Substitutions in a minibinder against a ComEA family DNA-binding protein

The target is a ComEA family DNA-binding protein from a Methylococcaceae bacterium.

Target sequence: MIKYFIFLLFFSITLHAEPININTSNATEVANALNGIGLKKANAIIDFREKNGPFSSLNELTRVKGIGQKTLNKNQHNINFANP

Starting binder sequence: DAIAMLRRQGRIAREKMRAAVAAAMPSPEGRERVAQQLKNYRKRVRAELRLARRLLRRVKDPDSEDARFLREVIRVAKQLLREIKRLIKQLEQ

Computed backbone of the complex, before any changes:
């Protein structure tokens, strides 16, 4: 029973009809909203943001390890860079 | 209890999906955005369904608590996949 606890966590979902704010969203929200970005890459985005300050452009997102131009092209209309 | 929690999480997920679709319907951009997010979620649910089926095949006693729990994971995942399909179709019409 307890060894299957992982299944209780997979139903977490957050959906947005509007572009996600990359500067205020948590890792789960980022992973759910952005195509080709799983939880590991989403955590890397959060970590980068915490160290370097808010993202101001798509180009800054390419500085996050594992996030390239192809991924950004898929998501450019899904991302809002408004400051908190 | 774990099965009750699993059922609750499934209900919450379906409610969140329906609410997001309702909020997205007035806007072509919103419809497209939520549809893509539902497709991303569909991939996750399919992966969990495959895992649950693999684990269930390894359980020796079909009447065990493990078997009962895994069957419920499969049931909830299937419910989610049906709802996701319906909602994506609604958004893309």
């Amino acid at each position: 029973m307890i060894k299957y606890f992982i299944f209780l966590l997979f139903f977490s979902i957050t959906l947005h009809a509007e572009p996600i704010n990359i500067n205020t969203s948590n890792a789960t929200e980022v992973a759910n909203a952005l195509n080709g970005i799983g939880l590991k890459k989403a955590n890397a985005i959060i970590d980068f943001r915490e160290k370097n300050g808010p993202f101001s452009s798509l180009n800054e997102l390419t500085r996050v390890k594992g996030i390239g131009q192809k991924t950004l092209n898929k998501n450019q209309h899904n991302i809002n860079f408004a400051n908190p | 209890d774990a099965i009750a929690m699993l059922r609750r999480q499934g209900r919450i997920a379906r409610e969140k999906m329906r609410a997001a679709v309702a909020a997205a319907m007035p806007s072509p951009e919103g419809r497209e955005r939520v549809a893509q997010q539902l497709k991303n979620y569909r991939k996750r649910v399919r992966a969990e369904l495959r895992l649950a089926r693999r684990l269930l095949r390894r359980v020796k006693d079909p009447d065990s608590e493990d078997a009962r729990f895994l069957r419920e994971v499969i049931r909830v995942a299937k419910q989610l996949l049906r709802e996701i399909k319906r909602l994506i179709k609604q958004l893309e019409q």

All structures here are computed rather than measured, so every effect on binding is a prediction.

Trial 1 takes the starting design as the reference, the best design so far. It puts histidine in place of Arg44, valine in place of Ala52, glutamine in place of Glu65 and tyrosine in place of Asp66. On the target, Arg44 hydrogen-bonds to Asn32 and the Phe10 and Ser12 backbone, Ala52 touches Phe7, Glu65 touches Met1, and Asp66 meets Tyr4 and forms a salt bridge with Lys3. The variant is predicted to bind about as well, and the reference stays. The binder shifts, His44 rests on target Phe11, and the other new residues make little contact. Fresh packing elsewhere may offset the lost polar bonds.

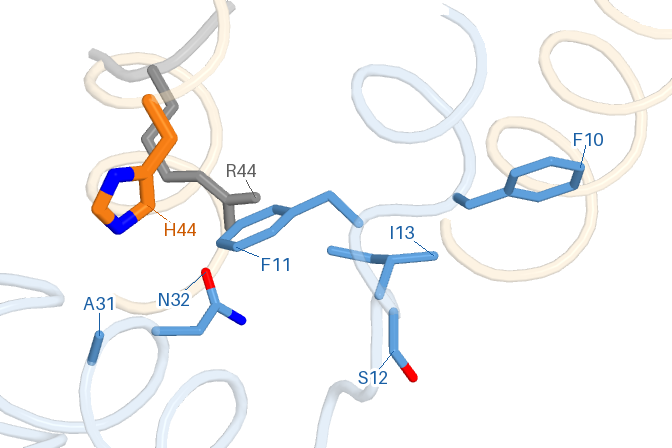
Histidine in place of Arg44 near target Phe10, Phe11, Ser12 and Asn32, with the old side chain gray, the new one orange and target residues blue. The close-ups each come from a single predicted structure, whose polar contacts are dashed; a bond that most other predictions lack is treated as absent in the text.

Trial 2 puts aspartate in place of Tyr41 and tryptophan in place of Glu48, second-helix residues that lie against target Ile13 and Phe10, respectively. Relative to the reference, predicted binding deteriorates. No reliable binding position emerges. A charge beside Ile13 may be costly, or tryptophan too bulky.

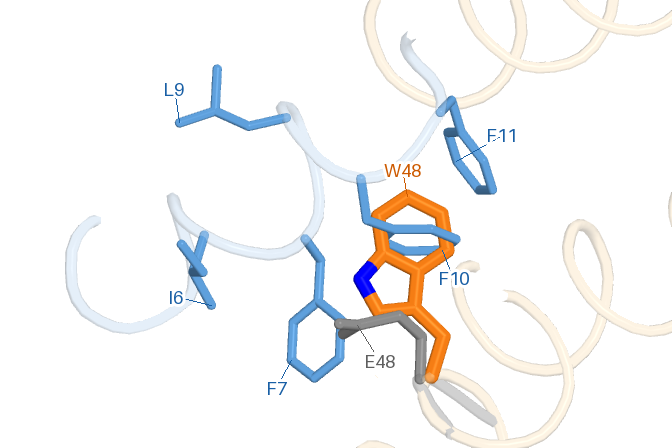
Tryptophan in place of Glu48 near target Phe7, Phe10 and Phe11, overlaid on the reference pose.

Trial 3 puts leucine in place of Ala20, arginine in place of Gln36, leucine in place of Asn40 and methionine in place of Leu80. Ala20 touches target Leu15, Gln36 and Asn40 graze the region around target Asn35, and Leu80 meets target Phe11. By the model's reckoning, this is a weaker binder. Its placement is uncertain, though crowding at position 20 is one possible cause.

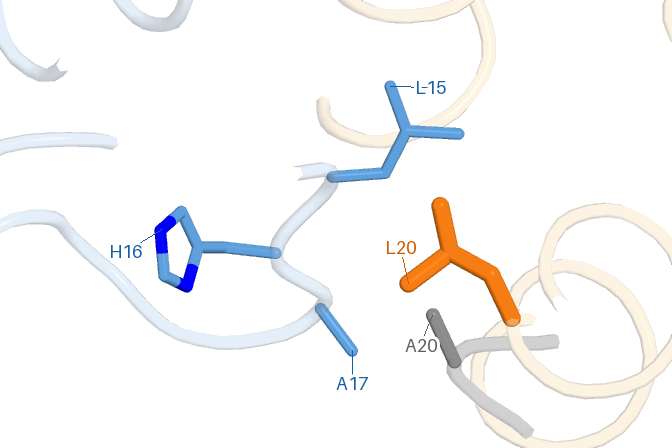
Leucine in place of Ala20 near target Leu15, His16 and Ala17.

Trial 4 puts tyrosine in place of Asn40, which skims target residues 32 to 35, and valine in place of Tyr41, which contacts target Ile13. The variant is expected to bind worse. The complex is poorly defined; valine may fill too little of the space left by the ring.

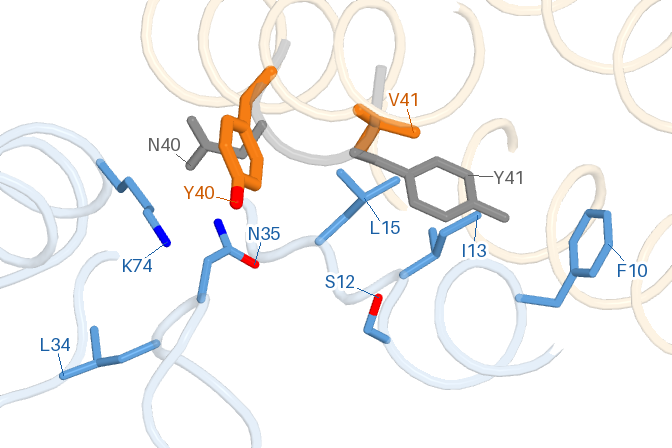
Valine in place of Tyr41 and tyrosine in place of Asn40 near target Ile13, Leu34 and Asn35.

Trial 5 puts phenylalanine in place of Gln37, valine in place of Ala52, tyrosine in place of Glu65 and lysine in place of Asp66. Gln37 touches target Leu15 and Ala33 and hydrogen-bonds to the target's His16 backbone; the others contact target Phe7, Met1, and Lys3 with Tyr4, respectively. Computed binding declines, with no dependable pose. Phenylalanine cannot supply glutamine's hydrogen bond, and Lys66 may repel target Lys3.

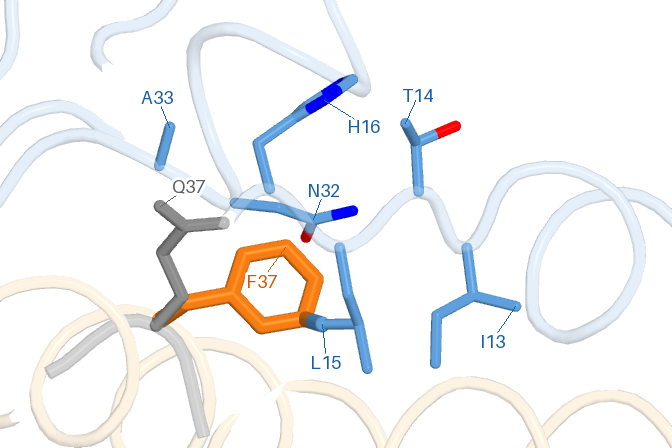
Phenylalanine in place of Gln37 near target Leu15, His16 and Ala33.

Trial 6 puts methionine in place of Arg33 and proline in place of Glu48, the neighbor of target Phe10. On the target, Arg33 lies along Glu18 and Pro19 and hydrogen-bonds to Asn78 and the Ala17 and His77 backbone. The model rates this a weaker binder and cannot place it firmly. Methionine lacks arginine's hydrogen-bond donors, and proline may disrupt the second helix.

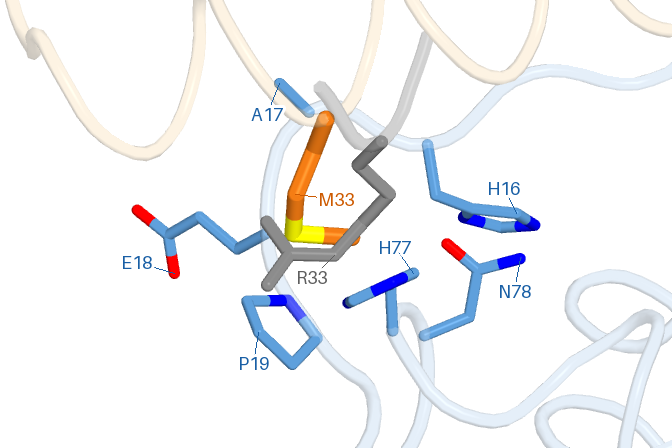
Methionine in place of Arg33 near target Ala17, Glu18, His77 and Asn78.

Trial 7 puts phenylalanine in place of Leu6, lysine in place of Ala20, isoleucine in place of Arg33 and alanine in place of Glu48. The old residues contact target Leu8 and Phe11, Leu15, the loops around Ala17 and Asn78, and Phe10, respectively. The prediction is for worse binding, and the pose is unresolved. Losing the arginine's hydrogen bonds is again a plausible contributor.

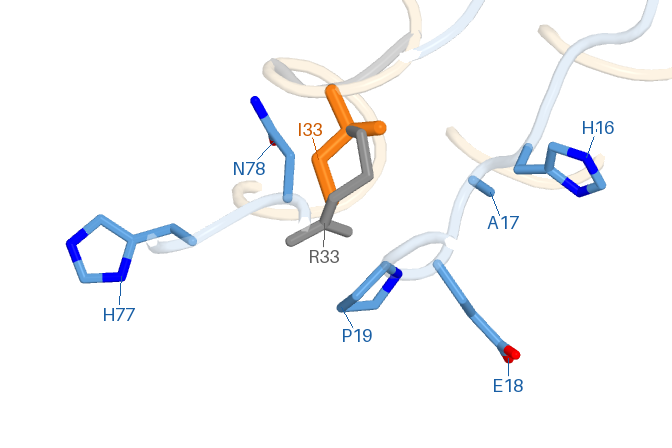
Isoleucine in place of Arg33 near target Ala17, Pro19 and Asn78, overlaid on the reference pose.

Trial 8 puts histidine in place of Val34, which touches target Ala17, and isoleucine in place of Gln37, which bonds to the target's His16 backbone. Against the reference, modeled binding falls. No clear arrangement appears, perhaps because the pair removes a hydrogen bond while making a nonpolar contact polar.

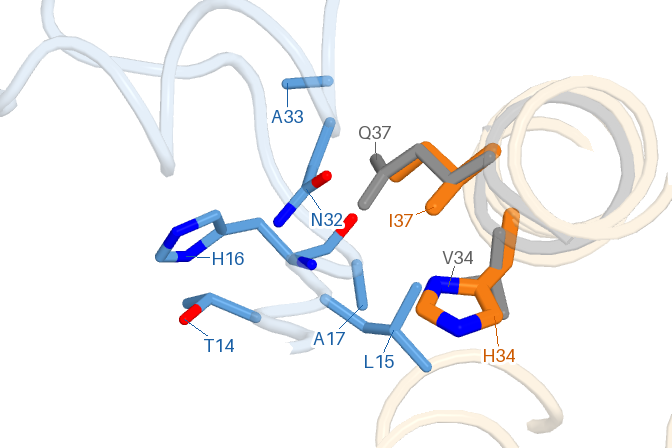
Isoleucine in place of Gln37 and histidine in place of Val34 near target Leu15, His16 and Ala17, overlaid on the reference pose.

Trial 9 puts serine in place of Asp1, isoleucine in place of Gln36, phenylalanine in place of Tyr41 and glycine in place of Glu48. Asp1 has no steady contact, Gln36 grazes target Asn35, and Tyr41 and Glu48 meet target Ile13 and Phe10. By the model's reckoning, this is a far stronger binder, and it becomes the reference. Ile36 packs against target Leu34 and Asn35, and Phe41 reaches target Phe11 as well as Ile13. Gly48 only brushes target Phe7 and Phe10, and Ser1 remains free. Added nonpolar packing and more room for the target's aromatic rings may explain the gain, though no substitution is tested alone.

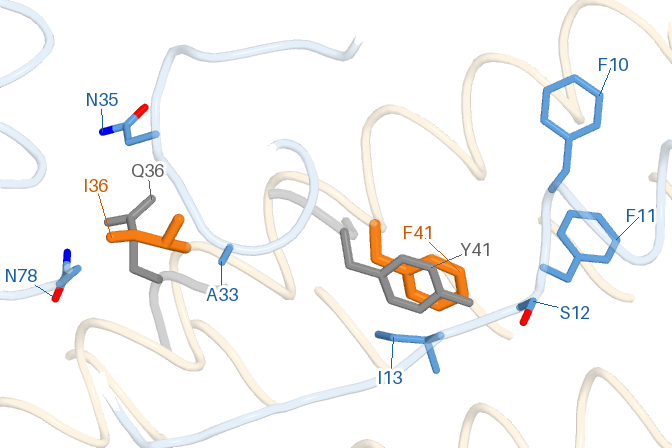
Phenylalanine in place of Tyr41 and isoleucine in place of Gln36 near target Phe11, Ile13 and Asn35.

Trial 10 puts asparagine in place of Leu38, now lightly touching target Ile13 and Leu15, and leucine in place of Phe41, which contacts target Phe11 and Ile13. The variant is predicted to bind far worse and has no trustworthy pose. Both changes probably weaken the hydrophobic surface facing these target residues.

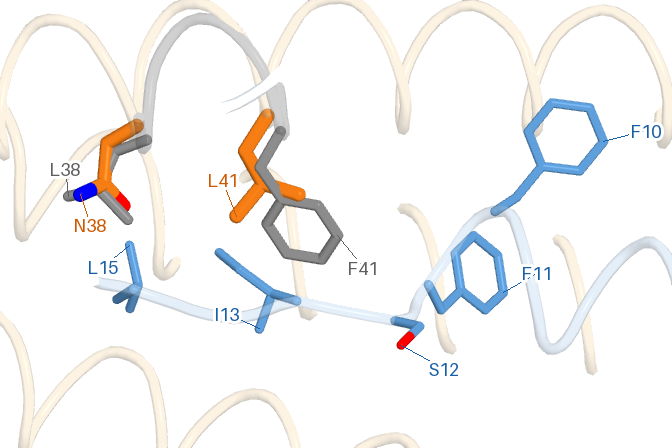
Leucine in place of Phe41 and asparagine in place of Leu38 near target Phe11, Ile13 and Leu15, overlaid on the reference pose.

Trial 11 puts valine in place of Ala20, leucine in place of both Ile36 and Phe41, and valine in place of Leu80. The old residues touch target Leu15, Leu34 and Asn35, Phe11 and Ile13, and Phe11, respectively. Predicted binding deteriorates sharply. Leu36 and Val80 keep their partners and Val20 adds target His16 and Ala17, but Leu41 no longer reaches target Phe11. Binder Gln9 also loses target Leu8 and Phe11. Thinner packing around Phe11 may be responsible.

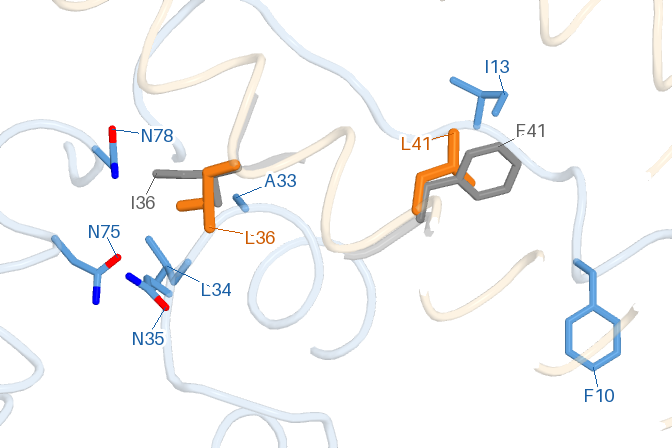
Leucine in place of both Ile36 and Phe41 near target Ile13, Leu34 and Asn35.

Trial 12 puts serine in place of Ala2, arginine in place of Lys16, tyrosine in place of Arg33 and alanine in place of Val45. Ala2 touches target Tyr4, Lys16 bonds to the target's Ile13 backbone, Arg33 links the target loops at Ala17 and His77, and Val45 meets target Phe11. The model finds a much weaker binder with no settled position. Tyrosine probably cannot reproduce the arginine's bonds, and alanine offers Phe11 less surface.

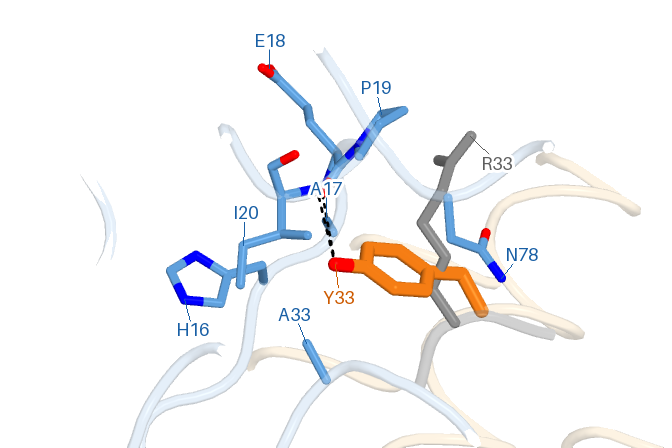
Tyrosine in place of Arg33 near target Ala17, Glu18, Pro19 and Asn78.

Trial 13 puts isoleucine in place of Met17, valine in place of Phe41, and tryptophan in place of both Arg44 and Phe69. On the target, Met17 touches Ile13 and Leu15, Phe41 touches Phe11 and Ile13, Arg44 bonds to Ser12 and Asn32, and Phe69 meets Tyr4 and Phe7. The variant is expected to bind far worse. The binder shifts: Ile17 keeps only target Leu15, Val41 keeps only Ile13, Trp44 grazes Leu9 and Thr28, and Trp69 moves to Lys3. Lost aromatic packing and hydrogen bonds may both contribute.

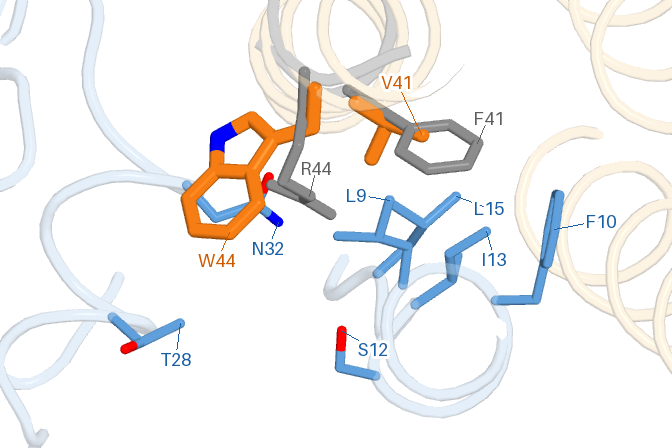
Tryptophan in place of Arg44 and valine in place of Phe41 near target Ser12, Ile13 and Asn32.

Trial 14 puts arginine in place of Ala2, methionine in place of Val34, leucine in place of Ile36 and threonine in place of Val73. These touch target Tyr4, Ala17, Leu34 and Asn35, and Phe7 and Phe11, respectively. Computed binding drops steeply. Arg2 makes only glancing contact and Met34 adds target Leu15, while Leu36 loses target Leu34 and binder Asn40 loses its bond to target Ala31. Thr73 keeps both rings but brings a hydroxyl beside them. A looser fit at the Leu34 loop, or that added polarity, may be the cost.

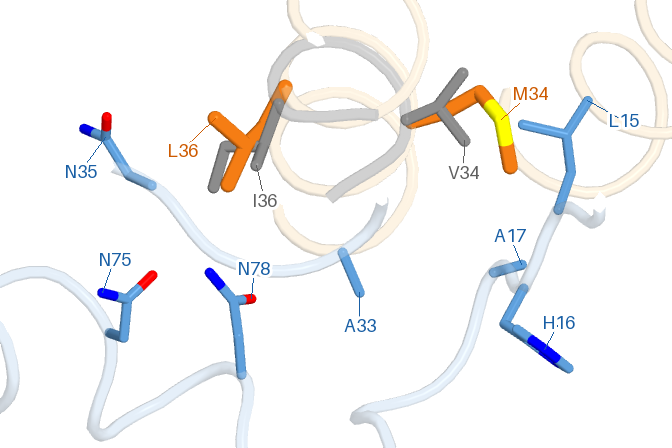
Leucine in place of Ile36 and methionine in place of Val34 near target Leu15, Ala17 and Asn35.

Trial 15 puts tryptophan in place of Met5, which brushes target Leu8, and threonine in place of Gln37, which bonds to the target's His16 backbone. By the model's reckoning, this is a far weaker binder, without a convincing pose. Threonine is polar but probably too short to keep that bond, and tryptophan may add crowding.

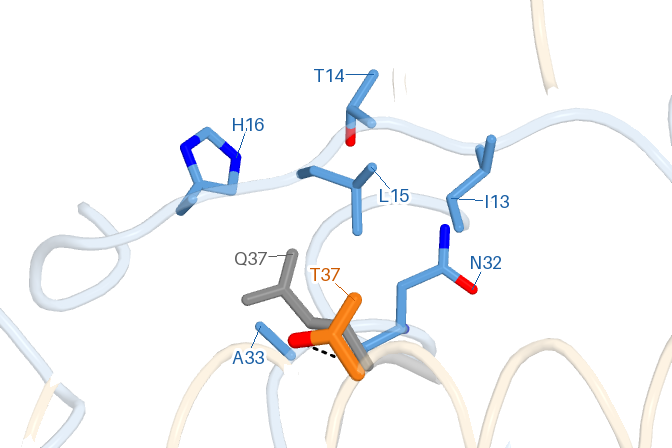
Threonine in place of Gln37 near target Leu15, His16 and Ala33.

Trial 16 restores two starting residues: glutamine in place of Ile36, which packs against target Leu34 and Asn35, and glutamate in place of Gly48, which skims target Phe7 and Phe10. The prediction is for much worse binding. Gln36 only grazes target Asn35, while Glu48 sets a charged side chain against target Phe7, Phe10 and Phe11, a likely mismatch. Since Ser1 and Phe41 remain, the reference's advantage appears to depend on Ile36, Gly48 or both.

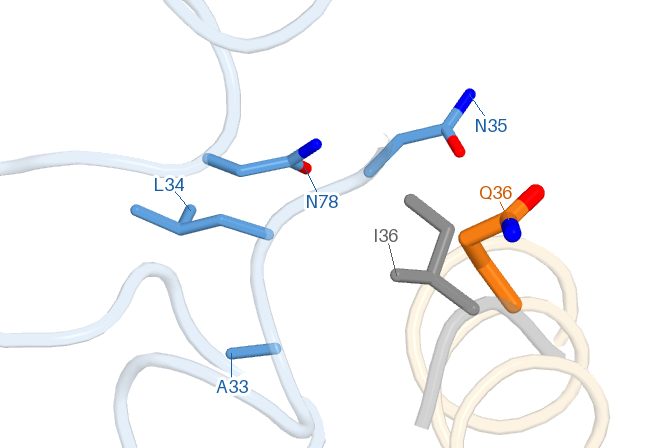
Glutamine in place of Ile36 near target Leu34 and Asn35.

Trial 17 puts tyrosine in place of Asn40, which now hydrogen-bonds to the backbone of target Ala31, Asn32 and Leu34, and aspartate in place of Glu65, which has no steady contact. Modeled binding deteriorates greatly, and the placement is uncertain. Tyrosine is the likelier cause, since a large ring cannot mimic a compact amide against this backbone.

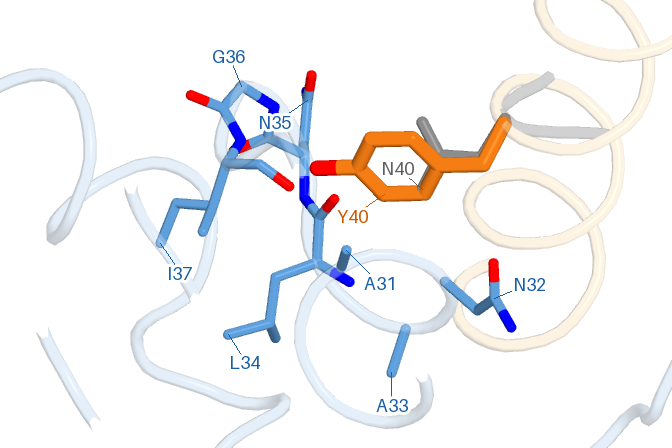
Tyrosine in place of Asn40 near target Ala31, Asn32 and Leu34, overlaid on the reference pose.

Trial 18 puts serine in place of Gln37, the partner of target Leu15, His16 and Ala33, and methionine in place of Gly48, beside target Phe7 and Phe10. The model rates this a far weaker binder and gives no reliable complex. Serine probably falls short of His16, and methionine may crowd the rings.

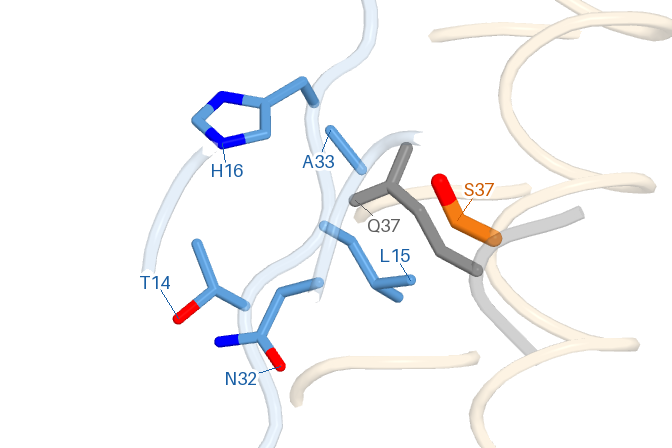
Serine in place of Gln37 near target Leu15, His16 and Ala33.

Trial 19 puts leucine in place of Met5, which brushes target Leu8, and glycine in place of Ala20, which contacts target Leu15. The variant is predicted to bind better and becomes the reference. Both new residues touch those partners only lightly. Binder Val34 gains target Leu15, while binder Gln9 and Lys16 lose hydrogen bonds to the target backbone. Glycine may let Leu15 settle toward Val34, but the contacts do not clearly explain the gain.

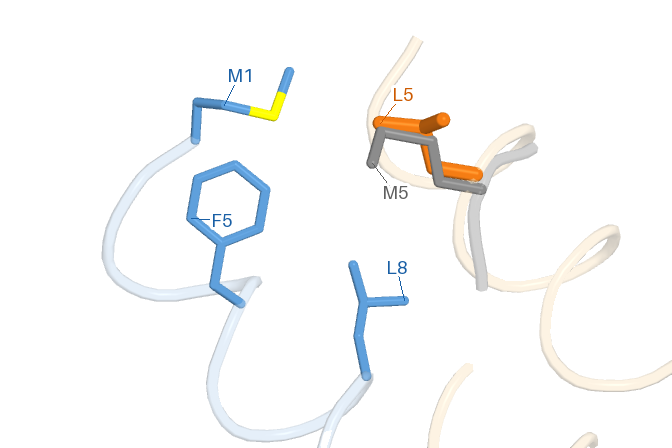
Leucine in place of Met5 near target Met1, Phe5 and Leu8.

This last reference is the best design overall and is predicted to bind far better than the start, with a confidently modeled interface. It carries Ser1, Ile36, Phe41 and Gly48 from trial 9, and Leu5 and Gly20 from trial 19.

Final binder sequence: SAIALLRRQGRIAREKMRAGVAAAMPSPEGRERVAIQLKNFRKRVRAGLRLARRLLRRVKDPDSEDARFLREVIRVAKQLLREIKRLIKQLEQ

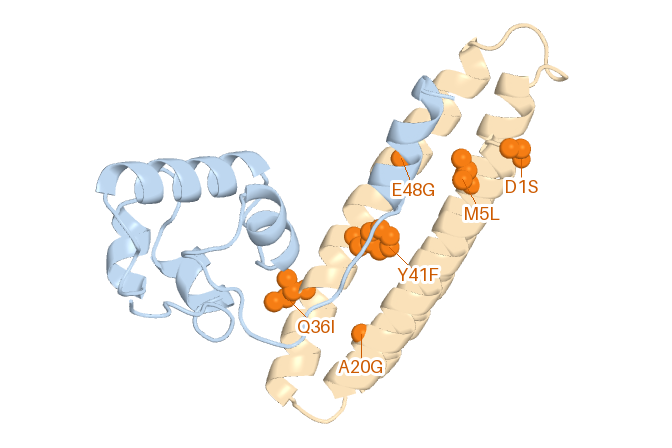
The final complex, with the target pale blue, the binder pale orange and side chains that differ from the start as orange spheres.

The predictions favor a nonpolar surface around the target's hydrophobic N-terminal stretch. Binder Leu51, Ala52, Leu55, Leu70 and Val73 meet target Phe7. Binder Leu6, Phe41, Val45, Val73, Val76, Ala77 and Leu80 surround target Phe11, and binder Met17, Val34 and Leu38 hold target Leu15. The preferred combination has phenylalanine at binder position 41, isoleucine at 36 against target Leu34 and Asn35, and glycine at 20 and 48, apparently leaving room for target side chains.

They also favor polar side chains of the right length for the target's exposed backbone: binder Arg33 for Ala17 and His77, Gln37 for His16, and Asn40 for Ala31, Asn32 and Leu34. Binder Arg44 and Asp66 add polar contacts, although one variant replaces both at little predicted cost.

The predictions argue against replacing binder Arg33, Gln37 or Asn40, putting a smaller, nonaromatic residue at 41, or adding bulk or charge at 20 and 48. Because every trial combines substitutions, these preferences are inferred from recurring patterns.